# Reading a nanobody interface, mutation by mutation

The starting design is a nanobody (VHH) modelled against a DRBM domain-containing protein from Sistotremastrum, whose sequence here may represent just one domain.

Target sequence: MDRLKTAIKEYTFSTSRNYLDQVNELAQQKQIDLTWGESRNGPNHDVVWQAWPIVAGKAYPDYNRAGKNIQEAKRNSAQEMISIQGTETK

Starting nanobody: QVQLQESGGGLVQAGGSLRLSCKASGITVSSAFMTWYRQAPGKERELVALIRSDGSTSTVDSVKGRFTISRDNVQNTVYLEMNNLKPEDTAVYYCNAFSYRLNTPYWGQGTQVTVSS

The two are predicted to dock like this:
């Protein structure tokens, strides 16, 4: 996670592209092993998804976020990873 | 075999208080990432508060200063203390536990909170 957070801080993100794609591309460019945990809960008409980053095989649930579909959950998780002043206060 | 059981919901007047409980089994709350979410009718489930394994906490801005998450490691229970409740706090409140051993989250069944004006 430390290498990825450093790369994020040094990177200039484009506001014209979604941040999930940019985080995935940045991890690939830096040869950082980034994958995404996924969970689905609830009936088909009221499903909730969660996603969280997995860096070098370790899950980081501080960035676990929900969404109405898996792509939204991942986008919300990636947005939290990019935030300098998100919900992480420690 | 992870089970989360929320309780403590109910009907309360605006300005009132409630304390929600999430009793866990099959997972140790002091070794997990514990979160409260809520879902109002027609809305997406949203984060409210979290407590990390190290005991540090965070709350979203809309409830900061009104809601406090805590835990009791002996009772294996996580709490959400809700003060100065508002009608917009009306929702089903869900406990969520992320197991580091299984690398997966688990949901409780939810408890209804209704705040009348």
């Amino acid at each position: 996670m430390d290498r990825l957070k450093t790369a994020i801080k040094e990177y200039t993100f484009s506001t014209s592209r979604n941040y999930l794609d940019q985080v995935n591309e940045l991890a690939q460019q830096k040869q950082i092993d980034l994958t995404w945990g996924e969970s689905r809960n609830g009936p088909n008409h009221d499903v909730v998804w969660q996603a969280w980053p997995i860096v070098a095989g370790k899950a980081y649930p501080d960035y676990n976020r929900a969404g109405k579909n898996i792509q939204e959950a991942k986008r919300n998780s990636a947005q939290e990873m990019i935030s300098i002043q998100g919900t992480e206060t420690k | 075999q992870v089970q989360l059981q929320e309780s403590g919901g109910g009907l309360v007047q605006a300005g009132g208080s409630l304390r929600l409980s999430c009793k866990a089994s099959g997972i140790t709350v002091s070794s997990a990432f514990m979160t409260w979410y809520r879902q109002a009718p027609g809305k997406e489930r949203e984060l409210v508060a979290l407590i990390r394994s190290d005991g540090s906490t965070s709350t979203v801005d809309s409830v900061k200063g009104r809601f406090t998450i805590s835990r009791d490691n002996v009772q294996n229970t996580v709490y959400l203390e809700m003060n100065n409740l508002k009608p917009e706090d009306t929702a089903v409140y869900y406990c969520n536990a992320f197991s580091y051993r299984l690398n997966t989250p688990y949901w409780g069944q939810g408890t209804q909170v209704t705040v009348s004006s």

All structures and outcomes described here are computed predictions, and none has been measured. Numbering is sequential along each chain and follows no antibody scheme.

In the binder's CDR3 loop, Phe98 rests against target Trp52 and Pro61, Tyr100 against Pro61, and Pro105 against Ser39, Gln50 and Trp52, while Asn96 hydrogen-bonds to Gln50. Phe33 of CDR1 covers the target's Pro61 and Asp62. In CDR2, Arg52 forms a salt bridge with that aspartate, and Ser56 meets target Lys90.

The framework also takes part. Its Tyr37, Glu44 and Arg45 meet target Ala66, Lys68 and Val48 respectively, and its Trp107 lies across target Asn41, Val48 and Gln50, hydrogen-bonding to the last.

## Candidate 1: p.Tyr100Ser and p.Thr104Arg

What happens when CDR3 trades a tyrosine for serine and a threonine for arginine?

Result: The pair is predicted to strengthen binding, and this candidate becomes the current lead. Ser100 gives up the tyrosine's contact with target Pro61, while Arg104 grazes target Ser39 and Trp52, where threonine had no lasting partner. The ring at 100 appears dispensable, but neither mutation can be credited alone.

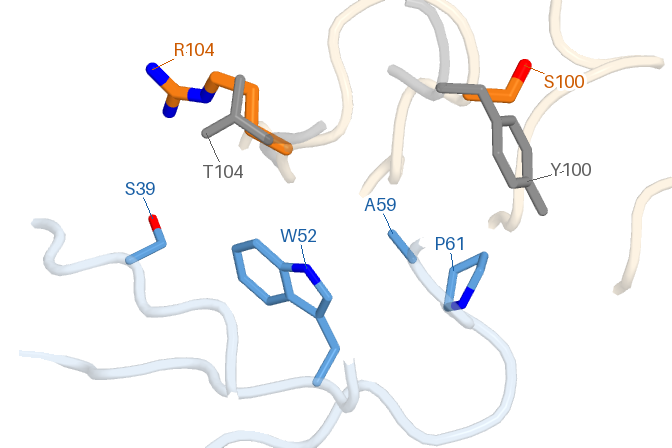
Mutations p.Tyr100Ser and p.Thr104Arg, with old side chains in gray, new ones in orange, and target Ser39, Trp52, Ala59 and Pro61 in blue. Only one of the repeated predictions is pictured each time, with dashes for its possible hydrogen bonds; a bond that most other predictions lack is treated as absent in the text.

## Candidate 2: p.Phe33Tyr and p.Phe98Ile

How does the binder respond when phenylalanines in CDR1 and CDR3 become tyrosine and isoleucine?

Result: Predicted affinity falls sharply, and the lead stands. In the lead, Phe33 covers target Pro61 and Asp62, and Phe98 nestles among target Trp52, Ala59, Pro61 and Asn64. The variant cannot be placed reliably. The added hydroxyl, the lost ring or both could be responsible.

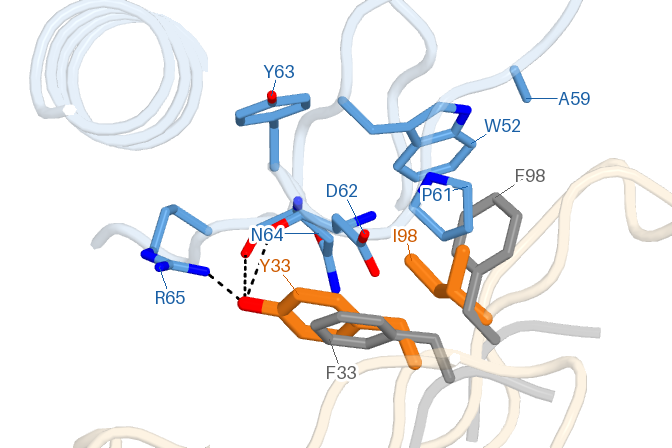
Mutations p.Phe33Tyr and p.Phe98Ile among target residues including Trp52, Pro61, Asp62 and Asn64.

## Candidate 3: p.Ser58Lys

What does a long, positive side chain do in place of this CDR2 serine?

Result: Predicted affinity rises, and Lys58 joins the current lead. Serine made no stable contact, whereas lysine forms a salt bridge with Glu80 on a target helix. It also approaches the target's positive Arg65, but the attraction seems to outweigh that repulsion.

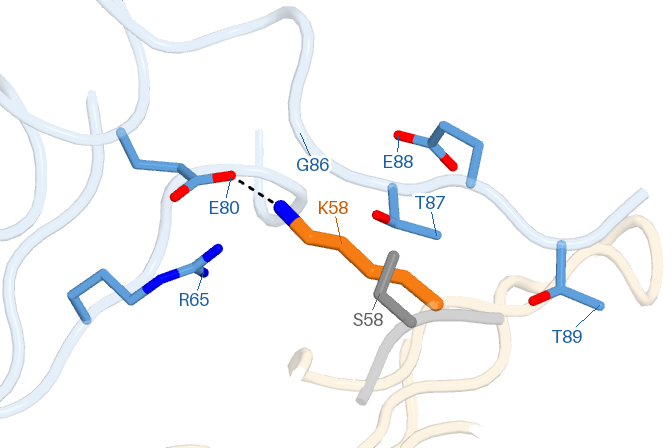
Mutation p.Ser58Lys with target Arg65, Glu80 and Gly86 through Thr89.

## Candidate 4: p.Pro105Leu

What follows when leucine replaces the proline in CDR3?

Result: The predicted effect is strongly negative, so proline stays. Its compact ring sits against Ser39, Gln50 and Trp52 on the target's strands, and with leucine no dependable binding arrangement emerges. Leucine is also nonpolar, which suggests that proline's shape or its restraint on the backbone matters.

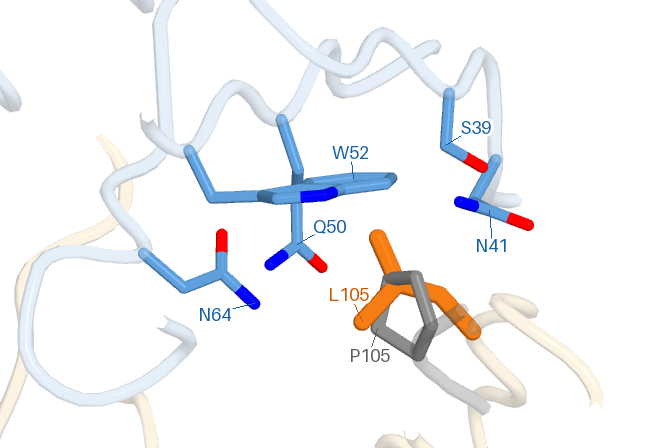
Mutation p.Pro105Leu with target Ser39, Asn41, Gln50, Trp52 and Asn64.

## Candidate 5: p.Thr57Ile

Does it matter if this CDR2 threonine becomes a nonpolar isoleucine?

Result: Predicted affinity is essentially unchanged, and the mutation is not kept. Thr57 shares a backbone-to-backbone hydrogen bond with target Thr89, while Ile57 has no persistent contact. That bond, near the end of the target chain, probably contributes little.

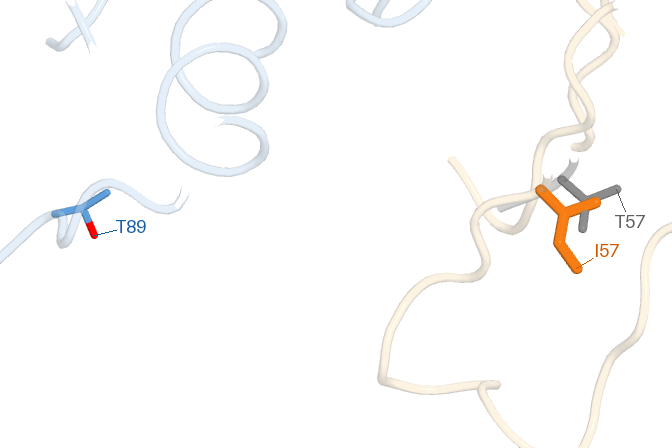
Mutation p.Thr57Ile beside target Thr89.

## Candidate 6: p.Pro105Glu

How does a negative charge fare at CDR3 position 105?

Result: Glutamate is predicted to weaken binding greatly and is set aside. Proline's fit against target Ser39, Gln50 and Trp52 gives way to an uncertain placement. These uncharged residues would offer a carboxylate little compensation for shedding its water.

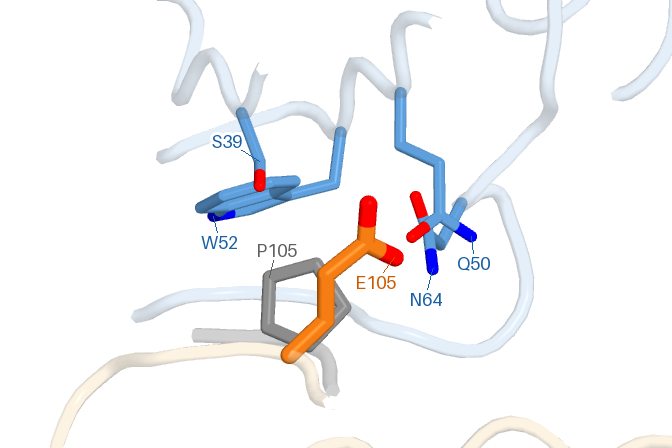
Mutation p.Pro105Glu laid onto the earlier design's pose, with target Ser39, Gln50, Trp52 and Asn64.

## Candidate 7: p.Thr59Ser

What is the effect of removing a methyl group from Thr59 in CDR2?

Result: The predicted effect is about neutral, and the current lead keeps threonine. Either residue only brushes target Thr87, so the methyl group seems to do little at the interface.

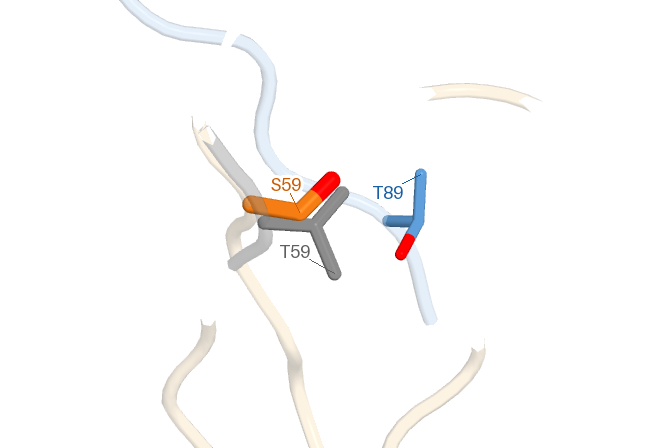
Mutation p.Thr59Ser shown with target Thr89.

## Candidate 8: p.Arg52Leu

What if the arginine in CDR2 becomes an uncharged leucine?

Result: Predicted affinity falls steeply, so Arg52 remains. In the current lead it lies against target Asp62 and forms salt bridges with Asp62 and Glu88. The leucine variant has no trustworthy position on the target, plausibly because a shorter hydrocarbon cannot pair with these acidic groups.

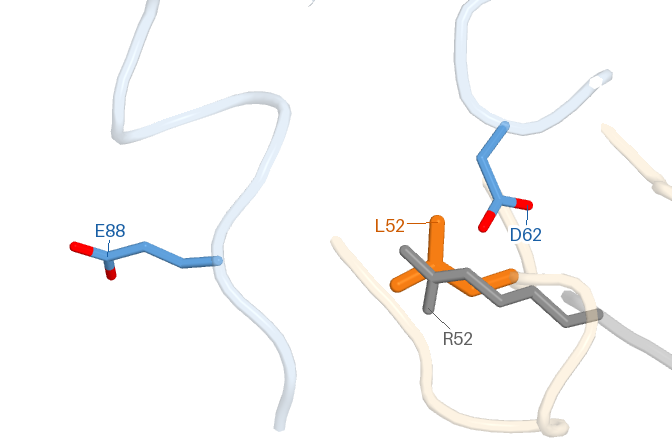
Mutation p.Arg52Leu with target Asp62 and Glu88.

## Candidate 9: p.Phe98Ser and p.Pro105Asn

How do small polar residues compare with the rings at these CDR3 positions?

Result: Together they are predicted to weaken binding severely, and neither is adopted. The lead's Phe98 meets target Trp52, Ala59 and Pro61, and its Pro105 meets Ser39, Gln50 and Trp52. The variant's placement is unresolved. Losing nonpolar cover around Trp52 is a likely cause, though the mutations cannot be judged separately.

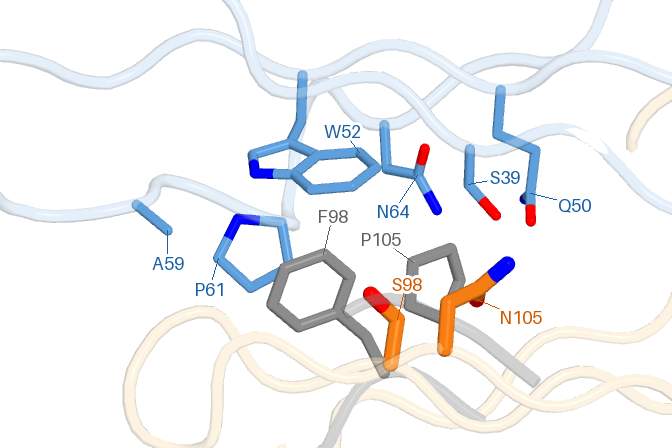
Mutations p.Phe98Ser and p.Pro105Asn overlaid on the earlier pose, with target Ser39, Gln50, Trp52, Ala59, Pro61 and Asn64.

## Candidate 10: p.Pro105Arg

What does arginine bring to position 105 of CDR3?

Result: The predicted effect is large and negative, leaving the lead as it is. Arginine can stack on tryptophan, yet no credible arrangement replaces proline's contacts with target Ser39, Gln50 and Trp52. A long, flexible chain may fit poorly where a small ring sat.

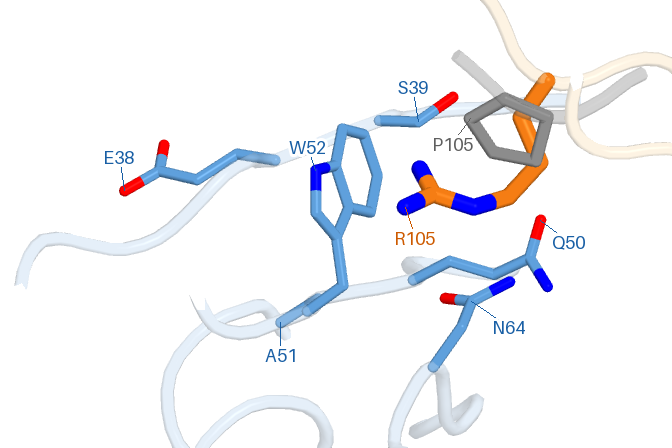
Mutation p.Pro105Arg set on the earlier pose, with target residues including Glu38, Ser39, Gln50 and Trp52.

## Candidate 11: p.Lys58Ser and p.Arg104Thr

What happens when CDR2 position 58 and CDR3 position 104 return to their starting residues?

Result: Predicted affinity falls a long way, so Lys58 and Arg104 are retained. The salt bridge to target Glu80 and the light touch on target Ser39 and Trp52 both disappear, and neither restored residue finds a steady partner. Binder Leu47 also loses contact with target Arg65.

This candidate differs from the start only by p.Tyr100Ser. Its drop is more pronounced than the gain from Lys58 in candidate 3, hinting that Arg104 contributes too.

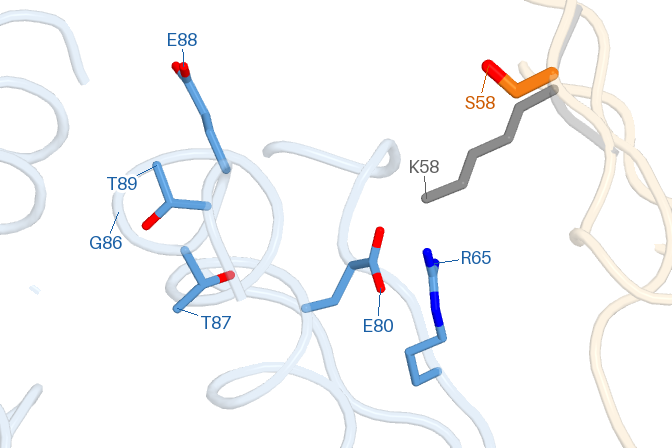
Mutation p.Lys58Ser with target Arg65, Glu80 and Gly86 through Thr89.

## Candidate 12: p.Phe98Val

How does a smaller hydrophobic residue perform at CDR3 position 98?

Result: Valine is predicted to weaken binding substantially and is not carried forward. Phenylalanine spans from Trp52 on a target strand to Ala59 and Pro61 in a target loop. Valine probably lacks the reach and flat face to do so, and the binder's position becomes uncertain.

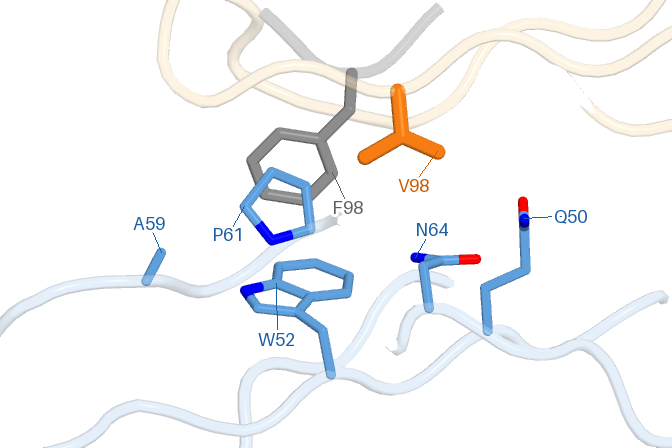
Mutation p.Phe98Val with target Gln50, Trp52, Ala59, Pro61 and Asn64.

## Candidate 13: p.Asn96Leu

What changes when Asn96 in CDR3 becomes leucine, similar in size but nonpolar?

Result: Predicted affinity falls, and asparagine stays. Its hydrogen bond to target Gln50 is replaced by glancing contacts with Gln50 and Asn64. Elsewhere, binder Tyr37 and Arg52 lose their packing against target Ala66 and Asp62 respectively. A new backbone hydrogen bond between binder Thr59 and target Thr87 apparently does not make up the difference.

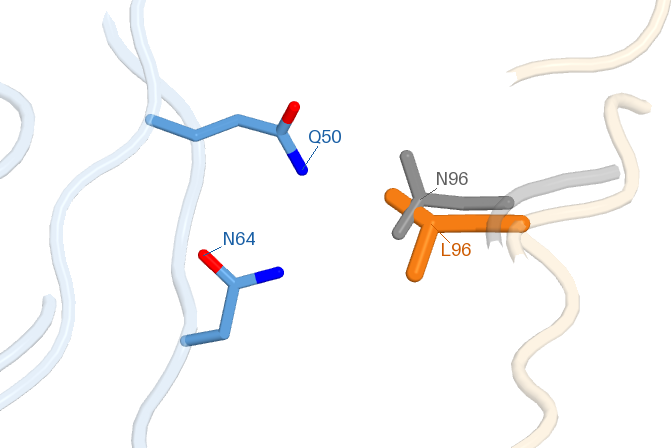
Mutation p.Asn96Leu with target Gln50 and Asn64.

## Candidate 14: p.Asn96Arg

And what about arginine, a longer, charged hydrogen-bond donor, at the same position?

Result: The predicted effect is heavily negative, and the lead is unchanged. Where asparagine bonded to target Gln50, arginine yields no reliable complex to inspect. Taken with leucine, this suggests that the site needs both polarity and modest size.

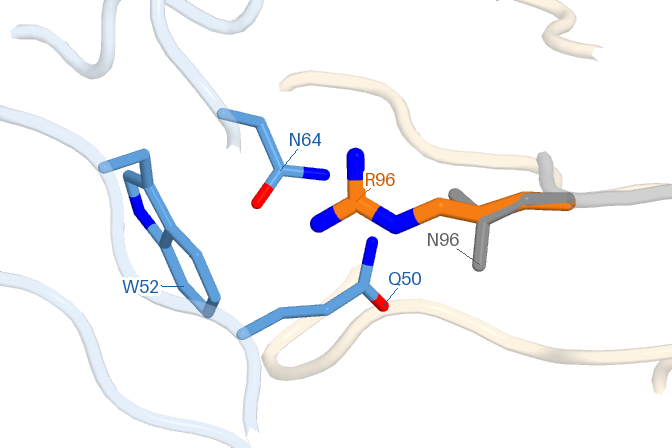
Mutation p.Asn96Arg superimposed on the earlier pose, with target Gln50, Trp52 and Asn64.

## Candidate 15: p.Pro105Lys

How does lysine, slimmer than arginine, behave in place of the CDR3 proline?

Result: Predicted affinity falls drastically, and proline is kept. The variant settles into no clear position, so the contacts with target Ser39, Gln50 and Trp52 cannot be traced. Nonpolar, acidic and basic replacements fare alike, pointing to proline's geometry more than to charge.

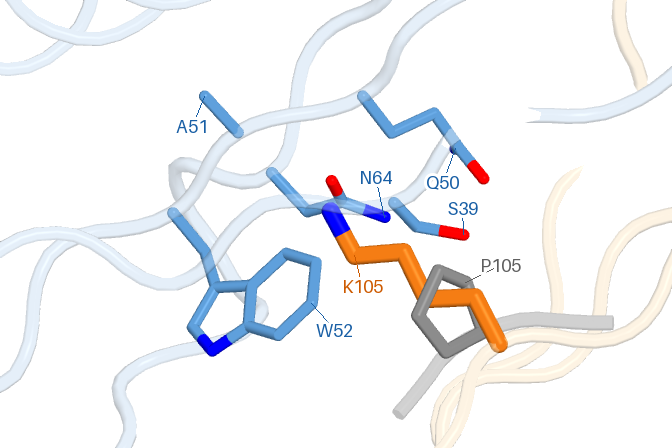
Mutation p.Pro105Lys laid onto the earlier pose, with target Ser39, Gln50, Ala51, Trp52 and Asn64.

## Candidate 16: p.Phe98Tyr

What if CDR3 keeps its aromatic ring at 98 and adds a hydroxyl?

Result: Tyrosine is predicted to weaken binding greatly, so Phe98 stays. The fit against target Trp52, Ala59 and Pro61 has no dependable counterpart in the variant. Aromatic character alone seems insufficient, and the hydroxyl may lack room or a partner.

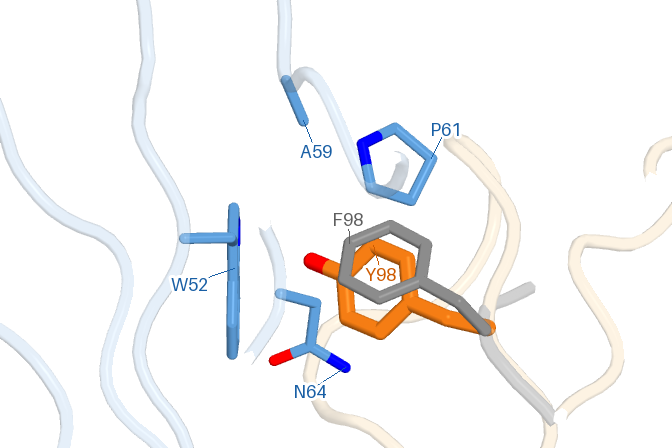
Mutation p.Phe98Tyr overlaid on the earlier pose, with target Trp52, Ala59, Pro61 and Asn64.

## Candidate 17: p.Leu102Glu

What comes of exchanging the CDR3 leucine for a negatively charged glutamate?

Result: The predicted effect is positive, and this candidate becomes the current lead. Neither residue holds a contact with the target, so direct contacts do not explain the gain. Elsewhere, binder Phe33 now reaches target Asn64, and framework Gln39 hydrogen-bonds to target Asp46. Binder Arg52 loses its salt bridge to target Asp62, and binder Phe98 its contact with target Ala59. The effect may be indirect.

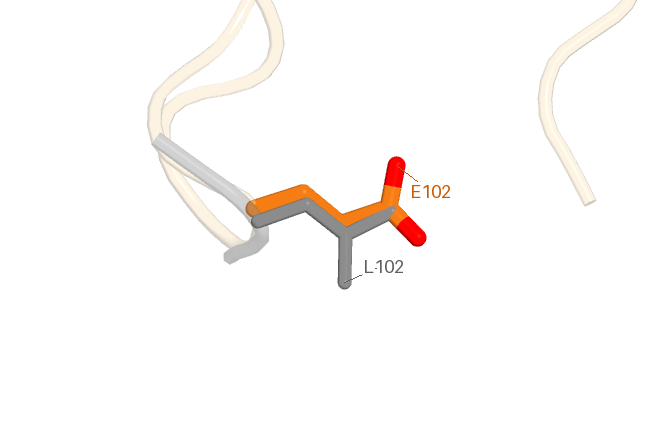
Mutation p.Leu102Glu, with no target residue near enough to draw.

## The final design and what this target wants

Candidate 17 is the best design overall. It carries p.Ser58Lys, p.Tyr100Ser, p.Leu102Glu and p.Thr104Arg, its predicted affinity is far above that of the start, and its interface is modelled with confidence.

Final nanobody: QVQLQESGGGLVQAGGSLRLSCKASGITVSSAFMTWYRQAPGKERELVALIRSDGSTKTVDSVKGRFTISRDNVQNTVYLEMNNLKPEDTAVYYCNAFSSRENRPYWGQGTQVTVSS

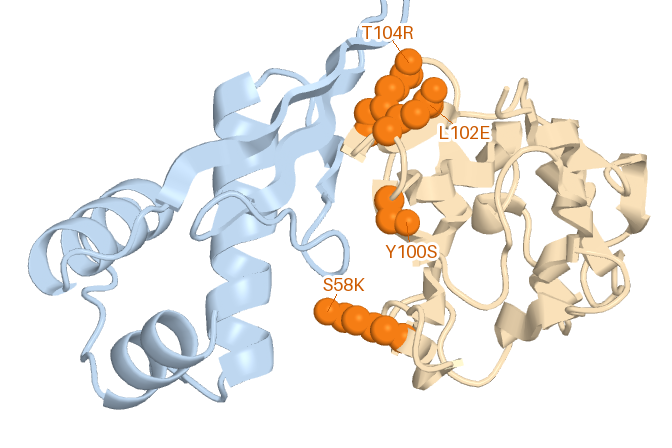
The whole final complex, with the target in pale blue, the binder in pale orange and side chains that differ from the start as orange spheres.

The predictions favor a closely fitted CDR3 around target Trp52 and Gln50: phenylalanine at binder position 98, proline at 105, and a small hydrogen-bonding residue, asparagine, at 96. Binder Phe33 and framework Tyr37, Gln39, Glu44, Arg45 and Trp107 extend the contact surface, although none is varied alone.

In CDR2 they favor long, positive side chains, with Arg52 and Lys58 both pairing with target Glu80 in the final model. They also favor glutamate at binder position 102, for unclear reasons, and Ser100 together with Arg104. Binder positions 57 and 59 tolerate the changes tried without benefiting.

The changes to avoid, by these predictions, are replacing the binder's Pro105, shrinking Phe98 or adding a hydroxyl to it, making Asn96 nonpolar or long and charged, and trading the charge of Arg52 for a hydrocarbon side chain.